An antibody Fv against a PemK/MazF family toxin

The starting design is an antibody Fv whose loops lie across strands and loops of a type II toxin-antitoxin system PemK/MazF family toxin from an unclassified Devosia. All structures and binding effects described here are computed predictions, not measurements.

Target sequence: MKRGDVVIVALPGDLGKPRPALVLQSDLYAETSSVTVVPITSTIIAGSSVRVSLQPTRENGLRDASQIMTDKVTTVPRSKIGQVAGAVDETTMQSLTSRLALFLGFV

Starting design: VH: QVQLVQSGAEVKKPGASVKVSCKASGYTFTEYNIVWVRQAPGQGLEWMGDLRADSGGAFYSENFKGRVTMTRDTSTSTVYMELSSLRSEDTAVYYCARKLKDDFYLDHWGQGTLVTVSS VL: DIQMTQSPSSLSASVGDRVTITCQASQDIVGTLSWYQQKPGKAPKLLIYYADELEDGVPSRFSGSGSGQDYTLTISSLQPEDFATYYCLQINLIYVTFGQGTKLEIK

Predicted complex (target, then binder):
Amino acid sequence: MKRGDVVIVALPGDLGKPRPALVLQSDLYAETSSVTVVPITSTIIAGSSVRVSLQPTRENGLRDASQIMTDKVTTVPRSKIGQVAGAVDETTMQSLTSRLALFLGFV
Amino acid sequence: QVQLVQSGAEVKKPGASVKVSCKASGYTFTEYNIVWVRQAPGQGLEWMGDLRADSGGAFYSENFKGRVTMTRDTSTSTVYMELSSLRSEDTAVYYCARKLKDDFYLDHWGQGTLVTVSS
Amino acid sequence: DIQMTQSPSSLSASVGDRVTITCQASQDIVGTLSWYQQKPGKAPKLLIYYADELEDGVPSRFSGSGSGQDYTLTISSLQPEDFATYYCLQINLIYVTFGQGTKLEIK
């Protein structure tokens, strides 16, 4: 499991339903007991400044047109992460990184 | 009221094709994917593939890739599954079922369509 | 590919008995497991989703549990209408896999 992987996670809280997520943390931190991810949804909001669009591809393992929710960065225990289904391409990862830097105020 | 109504039983000869329809009603057709599952007599359930109602894109099980095609008609809220090069082991009941996008379970099923392949 | 191993393959029980059916995944599926009941000549019917969530209209004598690779369906007090075949199902981003089924028969 590495940065850019698409996984299924069980999110904390009352809605602990499984959902796709993208591994965000650097590969330098592969031994942590928890993993920082961003959720992916197929509920599309057009024109959102905090969403990065993804189309389904064989490489990313998604089945539906989706958006990465850059405003919903979440950390979950490794026990709440299922198998790797695919990986997001580098261009999308660069766009995500730029959007996330803006959201977090890194400028 | 959610309904998935499938076409009637079919009898086919080996080498032929069959096209089964699944008409959806009572929900927003493009919000759900349609999953096709078959069951040979006395056997368990076998996934064939699924279709995205919004885009028309399909994913097929490796066991059926090359022989199965799934399509839809959004104007009639209908999904089709066509299986070609039929053989006797394709005799089964074929089901359509729906899955909400982002969910991982099948909440409603069609009544099933018996396809019999006999010489 | 994910394999789902369901046991037992068949089971005889009496009305009023407590019954347990198990399903084991070949890898961690993070609770993406659902249970279905099928009566002869009928389509399967959803009982339990996300391992332990009861579908609306399903009697409370049905319950699900488990995590990781190991999942269980329990019927706390069998009724005459519960004699059927039961299937577990796993859906992830790539694969849809059924267990082999458990035929529950009247003793």
């Amino acid at each position: 499991m590495k940065r850019g992987d698409v996984v299924i996670v069980a999110l904390p809280g009352d809605l602990g339903k499984p959902r796709p997520a993208l591994v965000l943390q650097s590969d330098l931190y592969a031994e942590t007991s928890s993993v920082t991810v961003v959720p992916i949804t197929s509920t599309i909001i057009a024109g959102s400044s905090v969403r990065v669009s993804l189309q389904p591809t064989r490489e990313n393992g998604l089945r539906d047109a989706s958006q990465i929710m850059t405003d919903k960065v979440t950390t979950v225990p490794r026990s709440k992460i299922g198998q790797v289904a695919g990986a997001v391409d580098e261009t999308t990862m660069q766009s995500l990184t730029s959007r996330l830097a803006l959201f977090l105020g890194f400028v | 009221q959610v309904q998935l109504v499938q076409s009637g039983a079919e009898v086919k000869k080996p080498g032929a094709s069959v096209k089964v329809s699944c008409k959806a009603s009572g929900y927003t057709f493009t919000e759900y994917n349609i999953v096709w599952v078959r069951q040979a007599p006395g056997q368990g359930l076998e996934w064939m593939g699924d279709l995205r109602a919004d885009s028309g894109g399909a994913f097929y099980s490796e066991n059926f890739k090359g022989r199965v095609t799934m399509t839809r008609d959004t104007s009639t809220s209908t999904v089709y599954m066509e299986l070609s090069s039929l053989r006797s082991e394709d005799t089964a009941v074929y089901y359509c079922a729906r899955k909400l996008k982002d969910d991982f379970y099948l909440d409603h099923w069609g009544q099933g369509t018996l396809v019999t392949v006999s010489s | 590919d994910i394999q789902m191993t369901q046991s037992p393959s068949s089971l005889s029980a009496s009305v009023g008995d407590r019954v347990t059916i198990t399903c084991q995944a070949s890898q961690d599926i993070v609770g993406t497991l659902s249970w279905y009941q099928q009566k002869p000549g009928k389509a399967p019917k959803l009982l339990i989703y996300y391992a332990d969530e009861l579908e609306d209209g399903v009697p409370s004598r049905f319950s699900g549990s488990g995590s990781g690779q190991d999942y269980t369906l329990t019927i706390s007090s069998l009724q005459p209408e519960d004699f059927a075949t039961y299937y577990c199902l796993q859906i992830n981003l790539i694969y849809v896999t059924f267990g082999q089924g458990t035929k529950l028969e009247i003793k």

Binder residues carry H: or L: for the heavy or light chain and are numbered sequentially along each; target residues have no prefix.

The second heavy-chain loop gathers around Arg63 and Asp64. H:Asp50 forms a salt bridge with Arg63, and H:Arg52 forms one with Asp64 while also lying against the like-charged Arg63. The third heavy-chain loop reaches Ser42 and Lys17. H:Phe104, L:Tyr50, L:Leu93 and L:Ile94 cover a largely nonpolar patch of Ile8, Pro18, Pro20 and Ala85. Each variant is compared with its parent, the best design so far.

The first variant changes H:phenylalanine 59 to glutamine, H:lysine 101 to asparagine, H:aspartate 102 to asparagine and H:aspartate 103 to glutamine. In the parent these respectively rest against Arg63, graze Ser42 and Asp64, hydrogen-bond to Ser42 and pair with Lys17. It scores far below the parent and has no reliable placement. Losing an aromatic contact and a salt bridge together may be responsible.

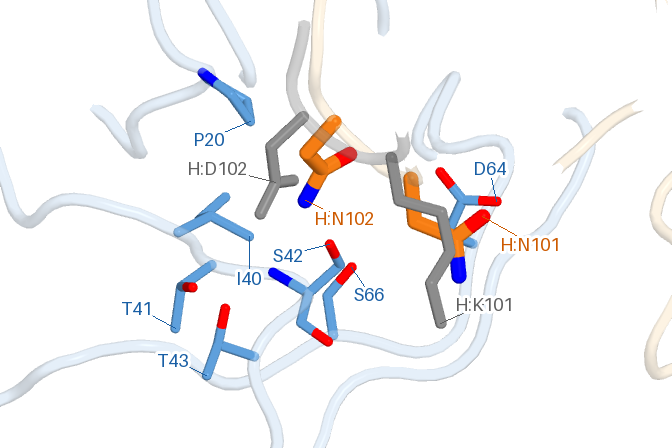
H:lysine 101 and H:aspartate 102 each to asparagine, near Ser42 and Asp64, with old side chains gray, new ones orange and target residues blue. These views use one predicted model apiece and draw its polar contacts as dashes; a bond that most other predictions lack is treated as absent in the text.

H:lysine 101 to asparagine is next paired with H:aspartate 102 to tyrosine, again replacing a marginal contact and the hydrogen bonds to Ser42. The variant scores about level with the parent, which is retained. H:Asn101 lies against Asp64, while H:Tyr102 spreads over Pro20, Thr41, Ser42 and Asp64 and hydrogen-bonds to Ser66. The new contacts seem to repay those lost.

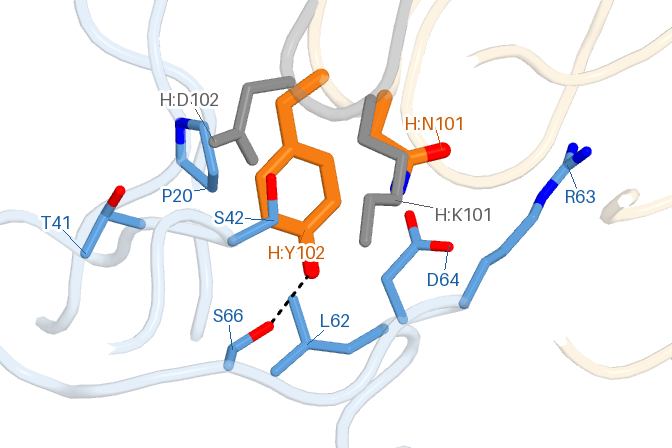
H:lysine 101 to asparagine and H:aspartate 102 to tyrosine, near Ser42, Asp64 and Ser66.

Another variant combines H:phenylalanine 104 to valine, L:glutamine 27 to glutamate, L:leucine 93 to phenylalanine and L:valine 96 to proline. H:Phe104 covers Ile8 and Pro18; L:Leu93 covers Ile8, Pro20 and Ala85 and makes a backbone hydrogen bond to Arg63. L:Gln27 brushes Gln83, and L:Val96 has no lasting contact. The combination scores far below the parent, with no dependable binding mode. Shrinking one side chain over Ile8 while enlarging another plausibly spoils the fit.

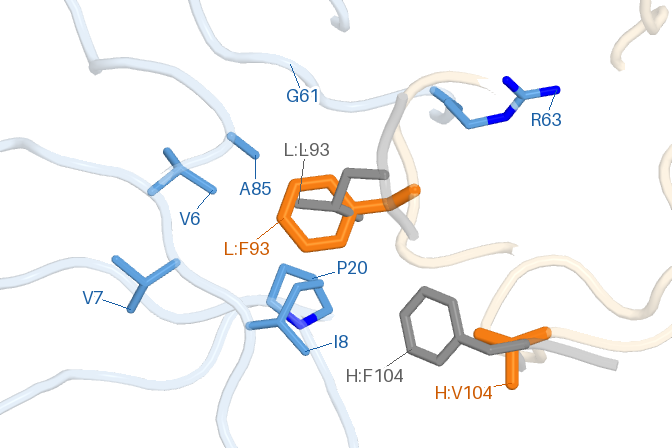
L:leucine 93 to phenylalanine and H:phenylalanine 104 to valine, near Ile8, Pro20 and Ala85.

In the third light-chain loop, L:asparagine 92 to aspartate accompanies L:tyrosine 95 to glutamate. The asparagine skims Ile8 and Gln83, and the tyrosine skims Arg63 and Gln83. This pair scores above the parent and is carried forward. Both new residues remain marginal, so contacts do not explain the gain, though added negative charge near Arg63 may help.

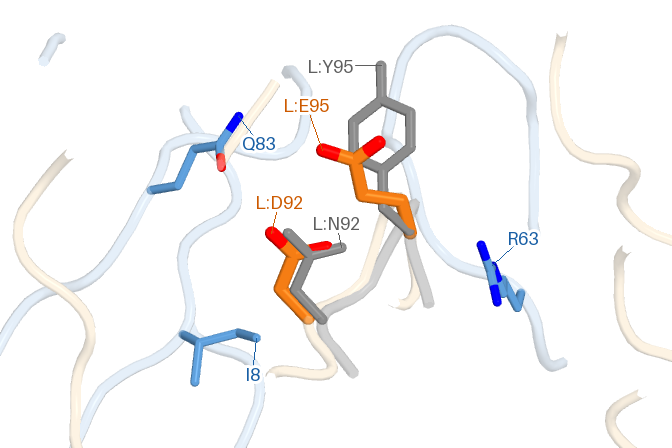
L:asparagine 92 to aspartate and L:tyrosine 95 to glutamate, near Ile8, Arg63 and Gln83.

L:tyrosine 50 to glycine removes a ring lying against Lys17 and Pro18, while L:aspartate 92 to asparagine restores the original residue beside Ile8 and Gln83. The result scores far below the parent and cannot be placed with confidence. Since the starting design accommodates L:Asn92, the missing ring is the likelier cause.

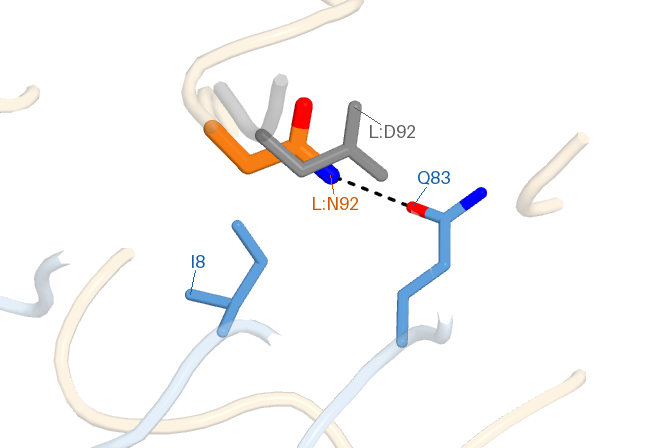
L:aspartate 92 to asparagine, beside Ile8 and Gln83.

A heavy-chain variant changes H:asparagine 33 to phenylalanine, H:aspartate 54 to glutamate, H:phenylalanine 59 to tyrosine and H:leucine 100 to arginine. H:Asn33 grazes Asp64 and H:Phe59 rests on Arg63; the other two make no persistent contact. Scoring far above the parent, it becomes the new parent. H:Phe33 now lies against Arg63, H:Tyr59 only brushes Arg58 and Arg63, H:Glu54 approaches the like-charged Asp64, and H:Arg100 finds no steady partner. L:Leu93 leaves Pro20, and both it and L:Ile94 lose backbone hydrogen bonds to Arg63. Aromatic rings suit arginine's flat, charged group, so H:Phe33 is a plausible contributor, but no change is isolated.

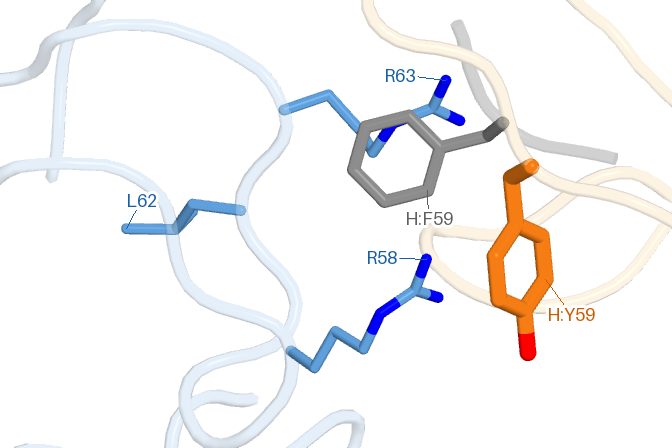
H:phenylalanine 59 to tyrosine, near Arg58, Leu62 and Arg63.

H:tyrosine 59 to serine and L:isoleucine 94 to alanine shorten two side chains, one skimming Arg58 and Arg63, the other resting on Ala85. The variant scores far below the parent. The light-chain backbone bonds to Arg63 return, but L:Ala94 misses Ala85, and H:Arg52 trades its Asp64 salt bridge for a place against Arg63. Lost packing and poorer charge pairing probably outweigh the recovered bonds.

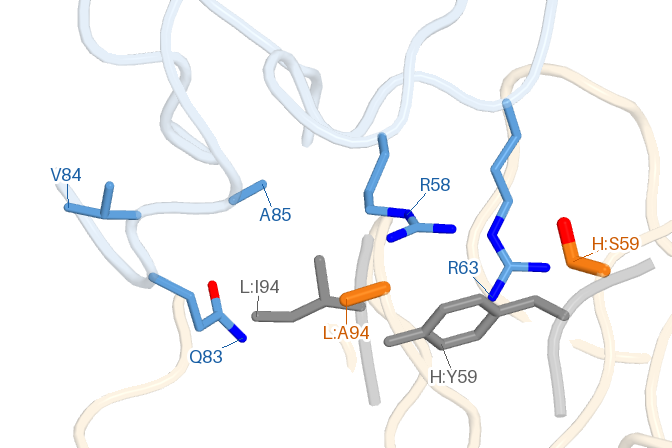
L:isoleucine 94 to alanine and H:tyrosine 59 to serine, near Arg58, Arg63 and Ala85.

A single change, H:glycine 57 to leucine, adds a side chain where the parent scarcely reaches Arg63. It scores above the parent and is kept. The leucine settles against Pro56; elsewhere, L:Leu93 regains its backbone bond to Arg63 and L:Ile94 meets Gln83. The gain belongs to this change and probably reflects covering the nonpolar proline ring, perhaps with better seating of the light chain.

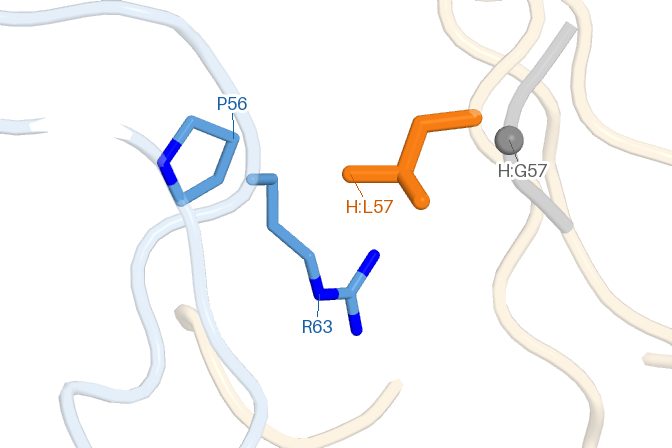
H:glycine 57 to leucine, near Pro56 and Arg63.

H:phenylalanine 104 to proline, also made alone, replaces the ring over Ile8 and Pro18. This scores far below the parent, and no convincing complex emerges. Proline has less reach and constrains the backbone. Lost nonpolar coverage would fit the earlier variant with valine here as well.

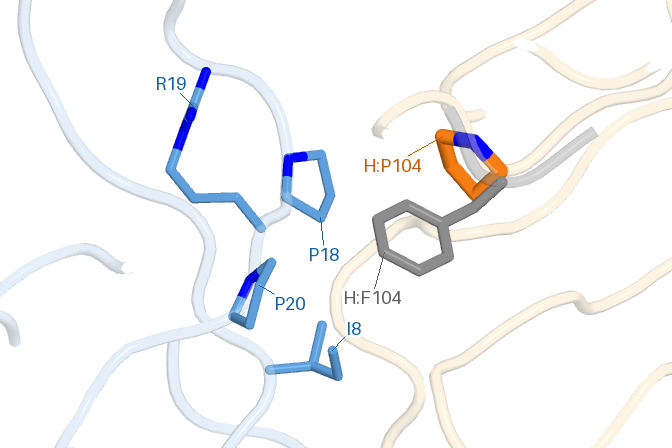
H:phenylalanine 104 to proline, near Ile8, Pro18 and Pro20.

The next variant changes H:aspartate 102 to lysine, H:phenylalanine 104 to valine, L:valine 30 to leucine and L:leucine 93 to threonine. H:Asp102 hydrogen-bonds to Ser42, L:Val30 touches Ile8, Lys80 and Ile81, and the other two cover the nonpolar patch. It scores far below the parent, its position on the target uncertain. Altering three residues around Ile8 at once probably disrupts their shared packing.

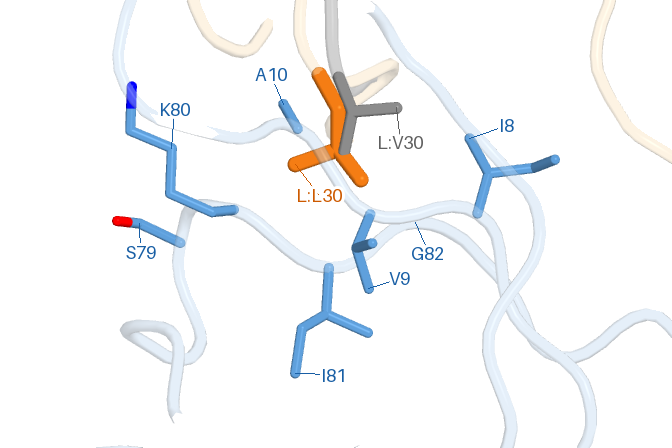
L:valine 30 to leucine, with the variant laid onto the parent's pose, near Ile8, Lys80 and Ile81.

H:arginine 52 to threonine, H:aspartate 102 to glutamate, H:aspartate 103 to glutamate and L:tyrosine 50 to leucine come together. The first three engage Asp64, Ser42 and Lys17 respectively, and the tyrosine lies along Lys17 and Pro18. The set scores below the parent. Both glutamates keep the aspartates' partners, H:Thr52 hydrogen-bonds to the Arg63 backbone, and L:Leu50 retains only Pro18. Although H:Lys101 takes over the Asp64 salt bridge, losing the arginine or the tyrosine seems the likeliest cost.

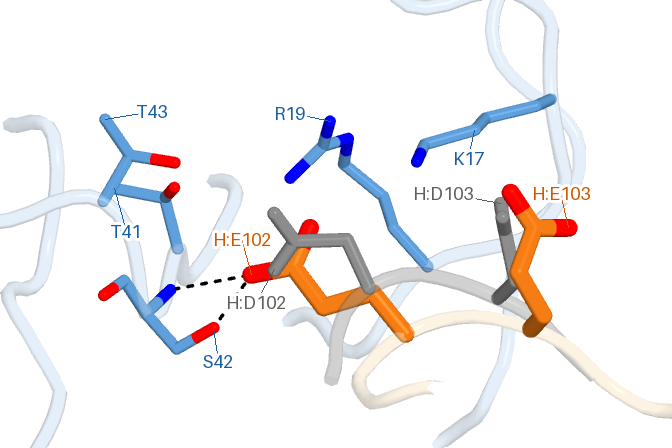
H:aspartate 102 and H:aspartate 103 each to glutamate, near Lys17 and Ser42.

H:phenylalanine 33 to leucine replaces a ring against Arg63, and H:alanine 58 to leucine enlarges a residue without lasting target contact. Together they score far below the parent. H:Leu33 only grazes Arg63, and H:Leu58 finds no partner. Among other shifts, L:Ile94 moves from Gln83 and Ala85 to Gly61. This supports a role for the ring, although the bulk of H:Leu58 could also disturb the fit.

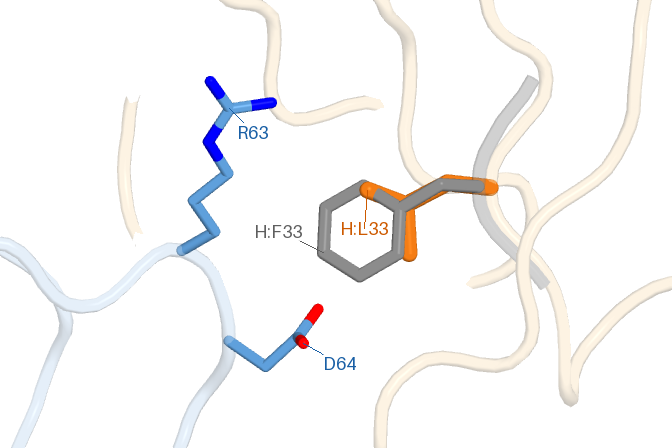
H:phenylalanine 33 to leucine, beside Arg63 and Asp64.

H:arginine 52 to glutamine neutralizes the partner of Asp64, while L:isoleucine 94 to threonine alters the residue covering Gln83 and Ala85 and backbone-bonded to Arg63. The variant scores below the parent. H:Gln52 offers Asp64 a hydrogen bond in place of a salt bridge, and L:Thr94 exchanges the isoleucine's contacts for Gly61. Either loss may matter, and added heavy-chain contacts with Asp64 and Ser42 apparently fail to compensate.

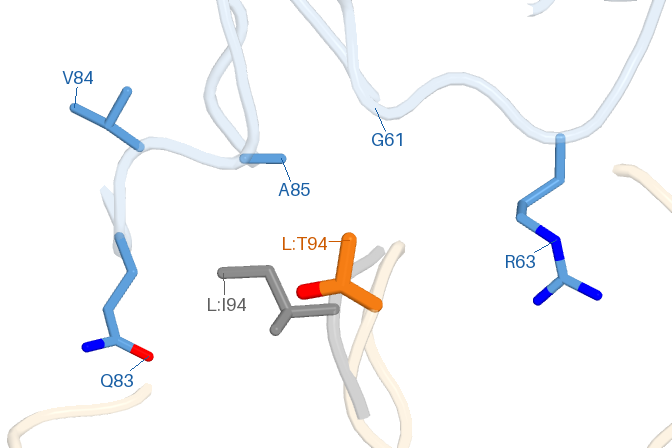
L:isoleucine 94 to threonine, near Gly61, Arg63, Gln83 and Ala85.

L:isoleucine 94 to threonine then appears with H:tyrosine 59 to phenylalanine. In this parent the tyrosine rests against Arg63, and the isoleucine still covers Gln83 and Ala85. The pair scores about the same as the parent and is not adopted. H:Phe59 stays on Arg63, while L:Thr94 touches Gly61 and keeps both Ala85 and the backbone bond. The tyrosine hydroxyl thus seems dispensable and threonine tolerable, which points toward the loss of H:Arg52 in the preceding variant.

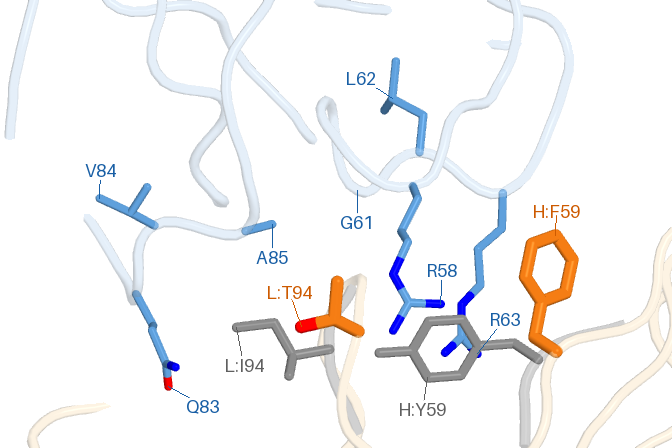
L:isoleucine 94 to threonine and H:tyrosine 59 to phenylalanine, near Gly61, Arg63 and Ala85.

L:valine 30 to phenylalanine, alone, enlarges a side chain seated against Ile8, Lys80 and Ile81. It scores far below the parent. The ring touches Lys80, Ile81 and Gly82 but not Ile8. The starting valine has those same partners, so contacts alone explain little; the ring may simply be too bulky here.

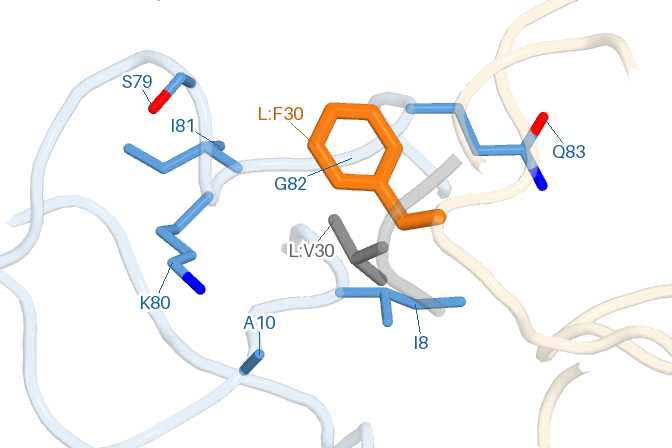
L:valine 30 to phenylalanine, near Ile8, Lys80, Ile81 and Gly82.

The best design overall is the parent that gains H:Leu57, which also carries H:Phe33, H:Glu54, H:Tyr59, H:Arg100, L:Asp92 and L:Glu95. It scores far above the starting design. Its interface is confidently predicted and includes a hydrogen bond from L:Asp92 to Gln83.

Final design: VH: QVQLVQSGAEVKKPGASVKVSCKASGYTFTEYFIVWVRQAPGQGLEWMGDLRAESGLAYYSENFKGRVTMTRDTSTSTVYMELSSLRSEDTAVYYCARKRKDDFYLDHWGQGTLVTVSS VL: DIQMTQSPSSLSASVGDRVTITCQASQDIVGTLSWYQQKPGKAPKLLIYYADELEDGVPSRFSGSGSGQDYTLTISSLQPEDFATYYCLQIDLIEVTFGQGTKLEIK

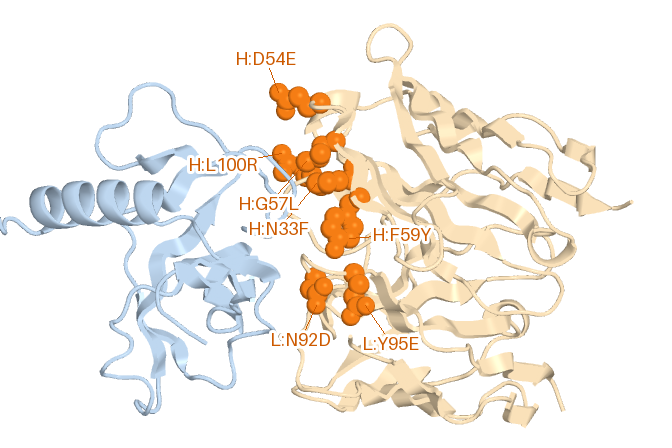
The whole final complex, with the target pale blue, the binder pale orange and side chains that differ from the start as orange spheres.

The predictions favor a binder that holds two regions together. Around Arg63 and Asp64, they favor aromatic rings at H:33 and H:59 and complementary charges from H:Asp50 and H:Arg52, with leucine at H:57 extending to Pro56. Over Ile8, Pro18, Pro20 and Ala85, they favor closely fitted packing: rings at H:104 and L:50, compact valine at L:30, leucine at L:93 and a branched side chain at L:94 that reaches Ala85. The evidence is most direct for H:57, H:104 and L:30, each changed alone.

At the margins, the acidic pair at L:92 and L:95 is favored, an acid at H:103 pairs with Lys17, and H:101 and H:102 allow some variation. The predictions argue against shrinking the rings, giving up H:Arg52 or putting a bulky ring at L:30, even when new contacts appear elsewhere.